The target is a PqqD family protein from Ornithinimicrobium cryptoxanthini.

Target sequence: MTTRYQRPDHLGLIEMDGEADTWPSAYLAILPAGPIHTLDPTGYLIWCTAVDVGEETEVIAEVCVITGETAGHIGADVTAFLGELVRMGLLKAGPES

Starting antibody Fv, numbered sequentially along each chain: VH: EVQLVESGGGLVQPGGSLRLSCAASGFDFDDEFISWVRQAPGKGLEWVATIWLELGLIYYLDSVKGRFTISRDSSKNTLYLQMNSLRAEDTAVYYCAPPNAKESDYWGQGTLVTVSS VL: DIQMTQSPSSLSASVGDRVTITCKASQNKKGYQAWYQQKPGKAPKTLIYLGKKLDTGVPSRFSGSGSGTDFTLTISSLQPEDFATYFCLQVRFRPSTFGQGTKVEIK

This is the structural model for those sequences.
């Protein structure tokens, strides 16, 4: 039983070019008047993965594959950050579909 | 040093079954994901199935879903691929492939499966 | 499904030549590329992972570059042991699409 994540409606997103060997960063805001949030490369990777795969356990797996980290080292941090993204309005959370 | 050894290949008629094994040393299947990858004669590489026991995740190539089952023997450090309802297009060398391998010798030698009448 | 298209499908080169192989993904899924080398009768061998990181023991003449949908493997000065087939792979948890392969042959 895990949380599923989706991109919220009316989200504006601007990717910022990163160095060639790093994940990009991004500015995100709920349009038209929400505050602008900045995600650094790690945070933006987690956000992208959440929107792409949706299911929390698969998000952890995909982040581990992309970064080369282990689930034991980063799994709890990824889950905590997904919760922060929901609180910031940058992801919608729901029960597994 | 990580070593992966595949076995269980052979000649089988269409509709038949085979079970492939991947025995590991220097590597714990529980801690990382592992994939089965195949290569048809003279062709490229094709992913078949992945398991990540720590996360409880299993995923299959659509064309083998329902016919192939990946599993692990908890008493051995061995991964299995049960192949049922085999078809001619399943003819290939099957490799057990580690995740983002950090050493050049992780892939095993492969095991040949030939599906022919 | 992401399709990986390698170019060229084969090439002929001499020892000492600079070789560039390209790989194009059909979609930008924000993954990283890996590159594998395969010699006849042998299993594939990892060369590059996470887009540009050399695997242990891989000579520095191999390099990877690119982002988005366009990726390259470069061999700066081809050596006799480099004649092989090369595959690109998009690194994702769901097992990856491999490129069709590029065979590097002796001129």
């Amino acid at each position: 039983m895990t949380t599923r994540y989706q991109r919220p409606d009316h989200l504006g997103l601007i990717e910022m070019d990163g160095e060639a060997d790093t994940w990009p960063s991004a500015y995100l805001a709920i349009l038209p008047a929400g505050p602008i949030h900045t995600l650094d490369p790690t945070g933006y990777l987690i956000w992208c993965t959440a929107v792409d795969v949706g299911e929390e356990t698969e998000v952890i797996a995909e982040v581990c594959v992309i970064t080369g980290e282990t689930a034991g080292h980063i799994g709890a941090d990824v889950t905590a950050f997904l919760g922060e993204l929901v609180r910031m309005g940058l992801l919608k959370a729901g029960p597994e579909s | 040093e990580v070593q992966l050894v595949e076995s269980g290949g052979g000649l089988v008629q269409p509709g038949g079954s085979l079970r492939l094994s991947c025995a590991a040393s220097g590597f714990d299947f529980d801690d990382e994901f592992i994939s089965w990858v195949r290569q048809a004669p003279g062709k490229g590489l094709e992913w078949v199935a992945t398991i990540w026991l720590e996360l409880g995740l299993i995923y299959y190539l659509d064309s083998v879903k329902g016919r192939f089952t990946i599993s692990r023997d908890s008493s051995k450090n061995t991964l299995y691929l049960q192949m049922n309802s085999l078809r001619a297009e399943d003819t290939a060398v099957y490799y057990c492939a580690p995740p983002n391998a950090k050493e050049s010798d992780y892939w095993g030698q492969g095991t040949l499966v030939t599906v022919s009448s | 499904d992401i399709q990986m298209t390698q170019s060229p499908s084969s090439l002929s080169a001499s020892v000492g030549d600079r070789v560039t192989i390209t790989c194009k993904a059909s979609q930008n899924k924000k993954g990283y590329q890996a590159w594998y080398q395969q010699k006849p009768g042998k299993a594939p061998k990892t060369l590059i992972y996470l887009g540009k990181k050399l695997d242990t023991g891989v000579p520095s003449r191999f390099s990877g570059s690119g982002s988005g949908t366009d990726f390259t493997l470069t061999i700066s000065s081809l050596q006799p042991e480099d004649f092989a087939t090369y595959f690109c792979l998009q690194v994702r948890f769901r097992p990856s699409t491999f490129g069709q392969g590029t065979k590097v042959e002796i001129k």

All structures and binding effects here are computed from a model's assessment of the interface, not measured.

Step 1 applies H:Leu55Val + H:Leu57Trp + H:Lys102Asn + L:Phe93Asn to the starting design, the first reference (H: and L: mark antibody chains; unprefixed residues are the target's). In CDR-H2, H:Leu55 packs against Ala61 and Ala71, and H:Leu57 against Thr57 and Glu58. H:Lys102 in CDR-H3 grazes Gly68, while L:Phe93 in CDR-L3 rests on Ala61 and hydrogen-bonds to Glu62 through its backbone. Computed binding goes down sharply, and the reference stays. The variant cannot be placed reliably, but reshaping several nonpolar contacts at once is a plausible cause.

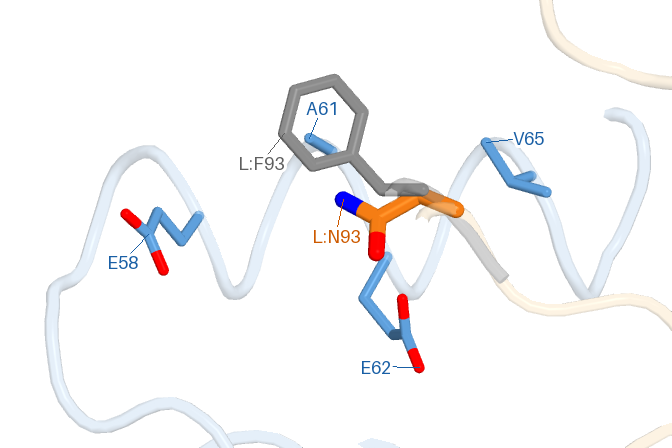
L:Phe93Asn near Glu58, Ala61, Glu62 and Val65, with old side chains gray, new ones orange and target residues blue. Here and below, any dashes link polar atoms that lie close in one sampled model; the text follows the consensus of the predictions, so the two can differ.

Step 2 makes H:Trp52Leu, at a CDR-H2 residue lying against Ala61 and Cys64. Computed binding is essentially unchanged, and the edit is dropped. Leucine makes no lasting contact and H:Leu57 loses Glu58, but H:Phe33 gains Ala61 and Cys64, and H:Glu54 settles on Ala71. These neighbors seem to compensate for the missing ring.

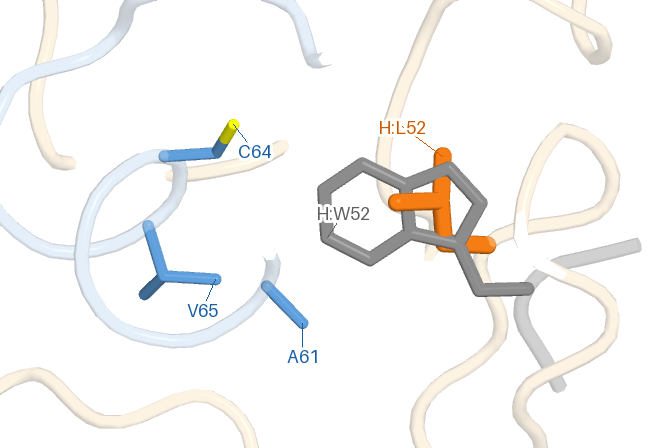
H:Trp52Leu beside Ala61, Cys64 and Val65.

Step 3 tries L:Lys53Arg in CDR-L2, where the lysine has no persistent target contact. Computed binding holds level, so lysine stays. Arginine preserves the charge and is equally uninvolved.

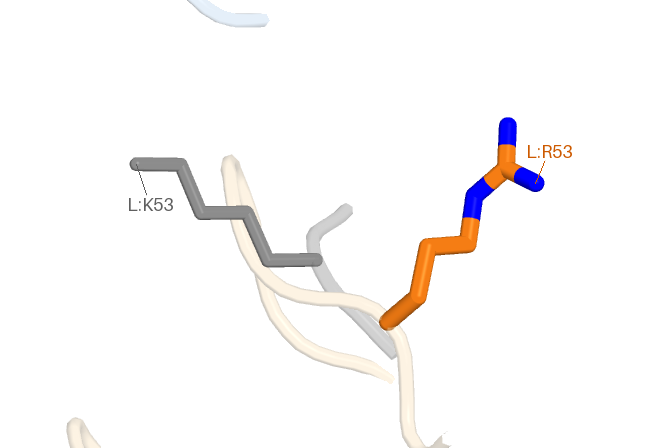
L:Lys53Arg, with no target residue close enough to draw.

Step 4 combines H:Trp52Glu + L:Lys30Ile + L:Lys52Tyr + L:Phe93Tyr. H:Trp52 and L:Phe93 both touch Ala61, L:Lys30 in CDR-L1 pairs with Glu15 and leans on Trp23, and L:Lys52 in CDR-L2 contacts Asp21. Computed binding goes down, and the set is discarded. No dependable pose emerges. Removing two positive charges and adding a negative one may be unfavorable against this acidic target.

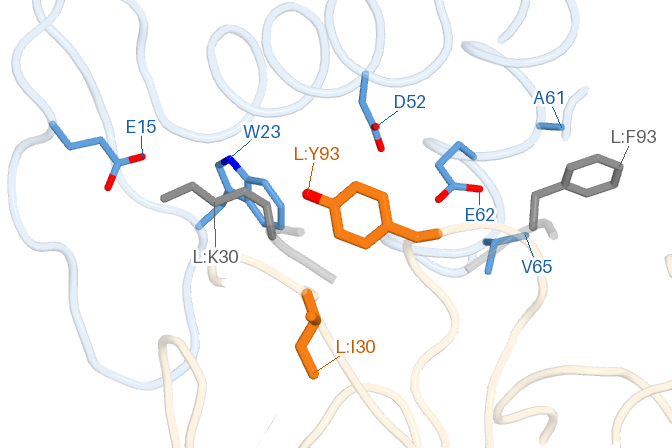
L:Phe93Tyr and L:Lys30Ile, superposed on the reference pose, near Glu15, Trp23, Asp52, Ala61, Glu62 and Val65.

Step 5 is L:Leu50Ile, at a CDR-L2 position that brushes Ile66. There is no appreciable shift in computed binding, and leucine remains. Isoleucine touches Ile66 just as lightly, so its different branching seems to matter little.

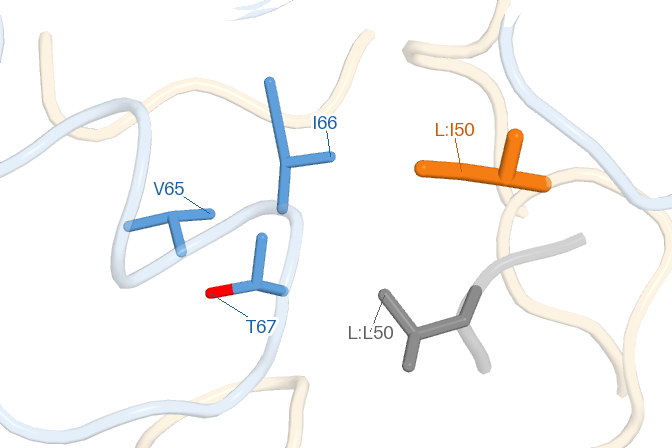
L:Leu50Ile near Val65, Ile66 and Thr67.

Step 6 introduces H:Trp52Asp + H:Glu54Asp + H:Leu55Pro + L:Leu50Tyr. The three CDR-H2 residues together cover Ala61, Cys64 and Ala71, with H:Glu54 only skimming Ala71 and Gly72; L:Leu50 borders Ile66. Computed binding goes down, leaving the reference in place. The pose is uncertain, though proline could distort the loop while removing leucine's packing.

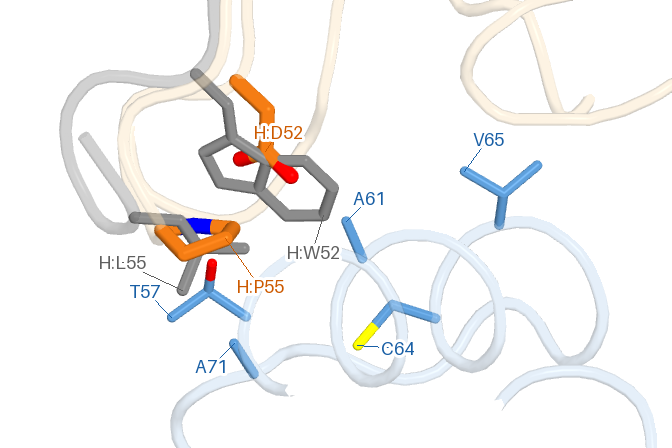
H:Leu55Pro and H:Trp52Asp near Thr57, Ala61, Cys64, Val65 and Ala71.

Step 7 tests H:Leu57Tyr + H:Asn100Gly + L:Gly31Ala + L:Arg92Lys. H:Leu57 lies on Thr57 and Glu58, H:Asn100 in CDR-H3 grazes Val65, and L:Gly31 in CDR-L1 grazes Trp23. L:Arg92 in CDR-L3 forms salt bridges with Asp52 and Glu62. Computed binding goes down, and nothing is retained. Without a trustworthy pose the cause is unclear, although this variant shares with step 1 a bulky ring at H:57.

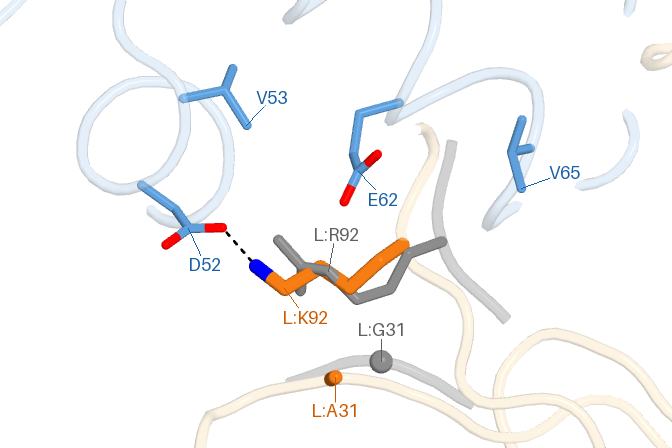
L:Arg92Lys and L:Gly31Ala near Asp52, Val53, Glu62 and Val65.

Step 8 makes H:Trp52Asp + L:Lys29Arg + L:Tyr32Ala + L:Arg92Thr. H:Trp52 covers Ala61 and Cys64, and L:Arg92 bridges Asp52 and Glu62. In CDR-L1, L:Lys29 pairs with Asp52 and L:Tyr32 packs against Ile66. Computed binding stays about where it was, as does the reference. L:Arg29 now pairs with Glu62, L:Thr92 hydrogen-bonds to it, and L:Ala32 still reaches Ile66. H:Asp52 makes no stable contact, but H:Phe33, H:Glu54 and H:Leu55 pick up Ala61, Ala71 and Ile60, respectively. The large original side chains appear replaceable when others take over.

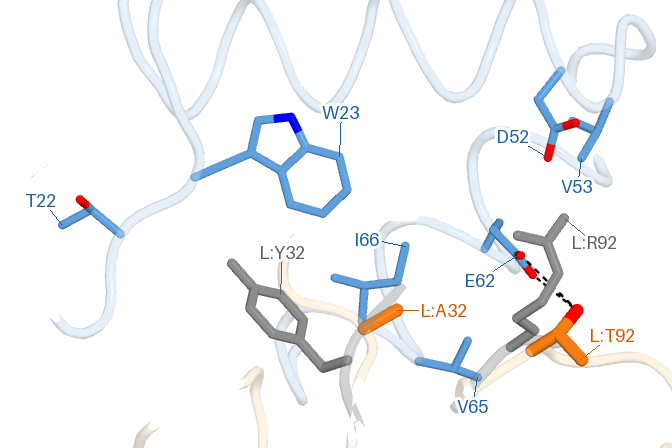
L:Arg92Thr and L:Tyr32Ala near Trp23, Asp52, Glu62, Val65 and Ile66.

Step 9 brings H:Leu55Asn + L:Gly31Leu + L:Lys52Phe + L:Arg94Ile. The original residues contact, in order, Ala61 and Ala71, Trp23 (faintly), Asp21, and Glu58, the last through a salt bridge from CDR-L3. Computed binding goes down steeply, and the edits are set aside. The model finds no convincing placement; lost positive charge and a polar residue facing the alanines could both contribute.

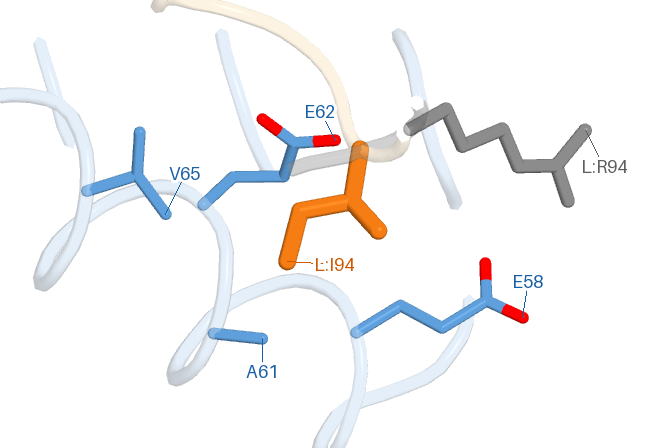
L:Arg94Ile near Glu58, Ala61, Glu62 and Val65.

Step 10 applies H:Trp52Phe + H:Glu54Ser + L:Tyr32Val + L:Phe93Tyr. Beforehand, H:Trp52 touches Ala61 and Cys64, H:Glu54 skims Ala71 and Gly72, L:Tyr32 meets Ile66, and L:Phe93 contacts Ala61 and Glu62. Computed binding goes up, and this variant becomes the reference. H:Phe52 keeps the tryptophan's contacts and adds Ala71, which H:Ser54 only brushes. L:Val32 holds Ile66, and L:Tyr93 preserves the backbone hydrogen bond to Glu62. Smaller hydrophobic groups may fit the helical surface more closely, but no edit is isolated.

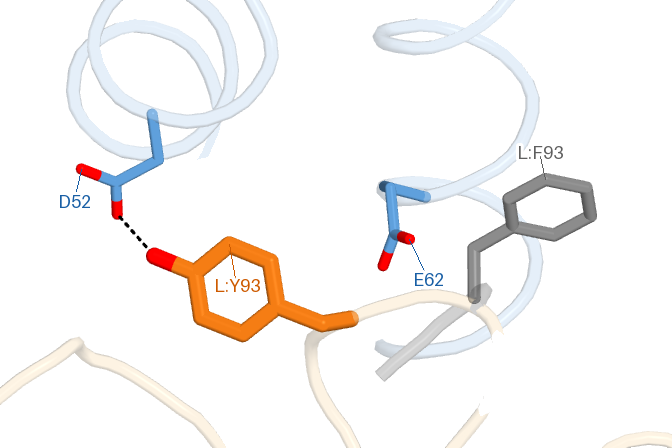
L:Phe93Tyr near Asp52 and Glu62, with the two designs superposed.

Step 11 tries L:Lys30Phe, where the lysine pairs with Glu15 and now lies against Trp23 and Cys48. Computed binding barely moves, so the edit is not adopted. The ring keeps Trp23 and Cys48 and adds Thr49, Asp52, Glu62 and Ile66, while L:Tyr93 gains Val65. Broader packing probably just offsets the lost salt bridge.

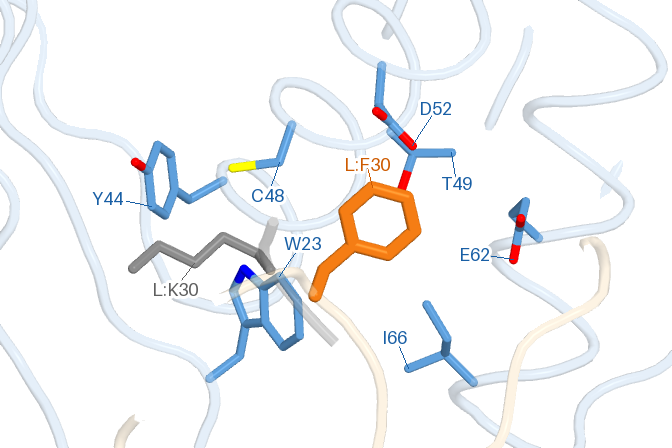
L:Lys30Phe among Trp23, Tyr44, Cys48, Thr49, Asp52, Glu62 and Ile66.

Step 12 makes L:Arg92Thr alone, replacing an arginine that forms a salt bridge with Asp52. Computed binding goes up, giving a new reference. Threonine hydrogen-bonds to Glu62 instead. A compact polar residue may fit here more easily than a long, flexible one, even at the cost of a charge pair.

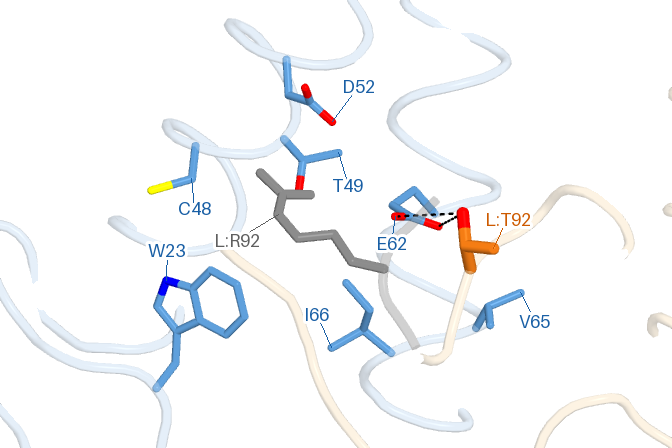
L:Arg92Thr near Trp23, Asp52, Glu62, Val65 and Ile66.

Step 13 combines H:Ser54Glu + H:Lys102Gln + L:Lys30Phe + L:Pro95Ser. H:Ser54 and H:Lys102 lightly touch Ala71 and Gly68, respectively; L:Lys30 engages Glu15, Trp23 and Cys48; and L:Pro95 in CDR-L3 has no steady partner. Computed binding goes up, and all four edits enter the reference. The restored H:Glu54 packs against Ala71 and Gly72, and L:Phe30 against Trp23, Cys48, Thr49 and Asp52. L:Val32 gains Val65 and L:Leu50 gains Gly68, though L:Thr92 loses its hydrogen bond. H:Gln102 and L:Ser95 make no lasting contact. Wider packing may explain the gain, but L:Phe30, neutral in step 11, cannot take the credit alone.

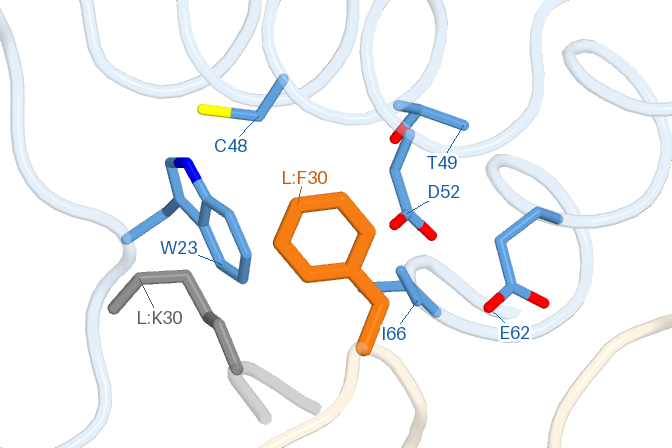
L:Lys30Phe near Trp23, Cys48, Thr49, Asp52, Glu62 and Ile66, with the two designs superposed.

Step 14 tests H:Asp31Trp + H:Glu54Gln + H:Leu57Trp + L:Thr92Pro. H:Asp31 in CDR-H1 grazes Thr70, H:Glu54 covers Ala71 and Gly72, H:Leu57 covers Thr57 and Glu58, and L:Thr92 brushes Glu62 and Val65. Computed binding goes down a long way, and the reference stands. No pose is reliable, but a ring at H:57 again accompanies a loss, and proline may strain the backbone next to L:Tyr93.

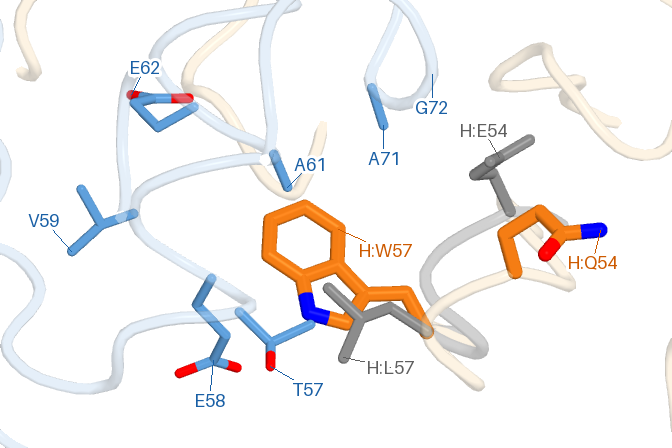
H:Leu57Trp and H:Glu54Gln, superposed on the reference pose, near Thr57, Glu58, Ala61, Ala71 and Gly72.

Step 15 introduces H:Asp31Gln + H:Leu55Glu + L:Phe30Gly + L:Tyr93Leu. H:Asp31 borders Thr70, H:Leu55 spans Thr57, Ile60, Ala61 and Ala71, and L:Phe30 fills the site by Trp23 and Cys48. L:Tyr93 lies across Val53, Glu58, Ala61 and Glu62, with its backbone bonded to Glu62. Computed binding goes down, and none is kept. H:Gln31 and L:Gly30 lack stable contacts, H:Glu55 loses Ile60 and Ala71, and L:Leu93 keeps the packing without the hydrogen bond. Reduced nonpolar burial is a likely contributor.

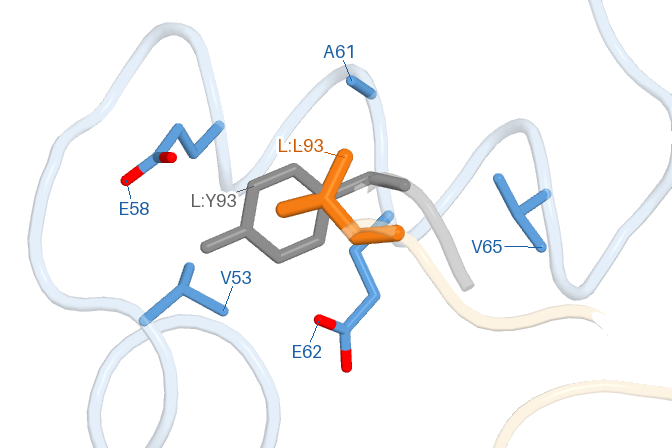
L:Tyr93Leu near Val53, Glu58, Ala61, Glu62 and Val65.

Step 16 makes H:Leu55Ile + L:Val32Tyr + L:Leu50Phe + L:Val91Ile. H:Leu55 reaches from Thr57 to Ala71, L:Val32 holds Val65 and Ile66, L:Leu50 meets Thr67 and Gly68, and L:Val91 in CDR-L3 touches Val65. Computed binding goes down markedly, so the reference is unchanged. H:Ile55 loses Ile60 and Ala71, L:Tyr32 only skims Val65 and Ile66, and L:Phe50 merely brushes Ile66; L:Ile91 keeps Val65. All remain largely hydrophobic, which points to shape as the problem.

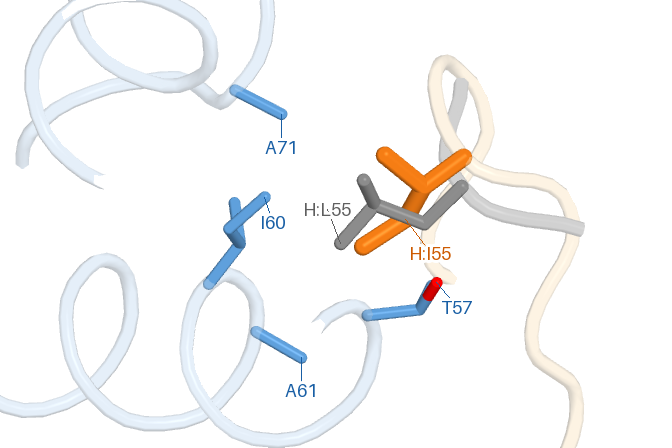
H:Leu55Ile near Thr57, Ile60, Ala61 and Ala71.

Step 17 applies H:Phe33Val + H:Leu55Phe + L:Phe30Tyr + L:Tyr93Gln. H:Phe33 in CDR-H1 packs against Val65, and the other three hold the contacts described in step 15. Computed binding goes down heavily, and the variant is dropped. H:Val33 no longer holds Val65, H:Phe55 loses Ala61, and H:Leu57 loses Thr57. L:Tyr30 exchanges Thr49 and Asp52 for Glu62, while L:Gln93 keeps the backbone bond but gives up Val53 and Glu58. Thinner packing along the helix probably accounts for the decline.

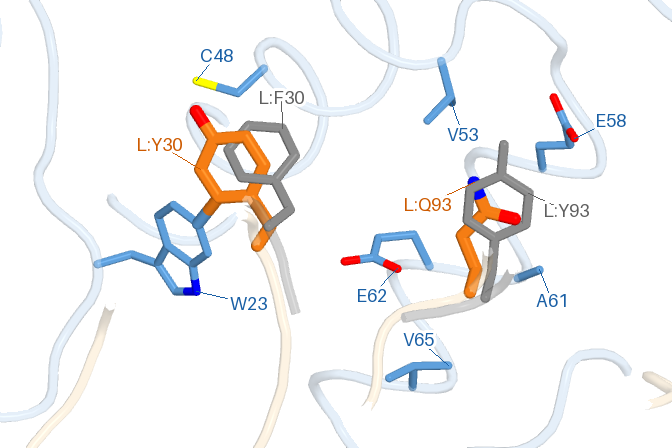
L:Phe30Tyr and L:Tyr93Gln near Trp23, Cys48, Val53, Glu58, Ala61, Glu62 and Val65.

The best design is the step 13 reference, with a confidently modelled interface and computed binding far above the start. It carries H:Trp52Phe + H:Lys102Gln + L:Lys30Phe + L:Tyr32Val + L:Arg92Thr + L:Phe93Tyr + L:Pro95Ser.

Final sequence: VH: EVQLVESGGGLVQPGGSLRLSCAASGFDFDDEFISWVRQAPGKGLEWVATIFLELGLIYYLDSVKGRFTISRDSSKNTLYLQMNSLRAEDTAVYYCAPPNAQESDYWGQGTLVTVSS VL: DIQMTQSPSSLSASVGDRVTITCKASQNKFGVQAWYQQKPGKAPKTLIYLGKKLDTGVPSRFSGSGSGTDFTLTISSLQPEDFATYFCLQVTYRSSTFGQGTKVEIK

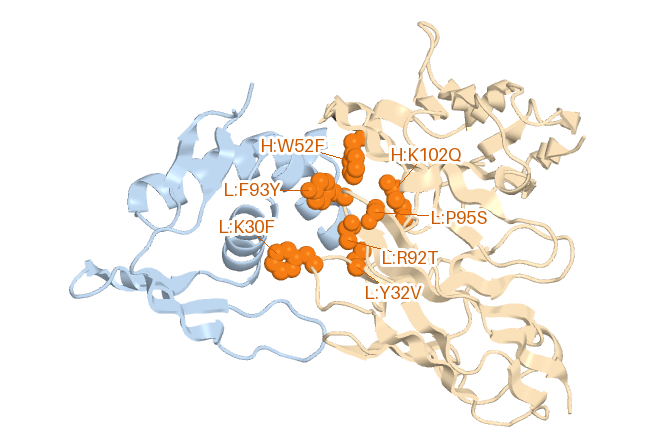
The whole final complex, with the target pale blue, the binder pale orange and side chains that differ from the start as orange spheres.

Against this target, the predictions favor well-fitted nonpolar coverage of the helix from Thr57 to Thr67. Ala61 and Val65 are central, met by aromatic rings at H:33, H:52 and L:93 and by compact valines at L:32 and L:91. Leucines at H:55 and H:57 cover the area around Thr57, Ile60 and Ala71, with H:Glu54 beside Gly72. Phenylalanine suits L:30 against Trp23 and Cys48, although lysine does about as well when compared directly. L:Leu50 and L:Lys52 meet the loops at Gly68 and Asp21. Hydrogen bonds run from H:Tyr59 to Glu58 and from the L:93 backbone to Glu62. Despite the acidic surface, threonine is preferred to arginine at L:92, the only gain traced to a single edit.

The predictions argue against replacing H:Leu55, placing rings at H:57, using nonaromatic residues at L:93, introducing proline into contact loops, or removing L:Lys52 along with another basic residue. Each of these cautions rests on combined edits, so it describes a pattern and does not establish an individual cause.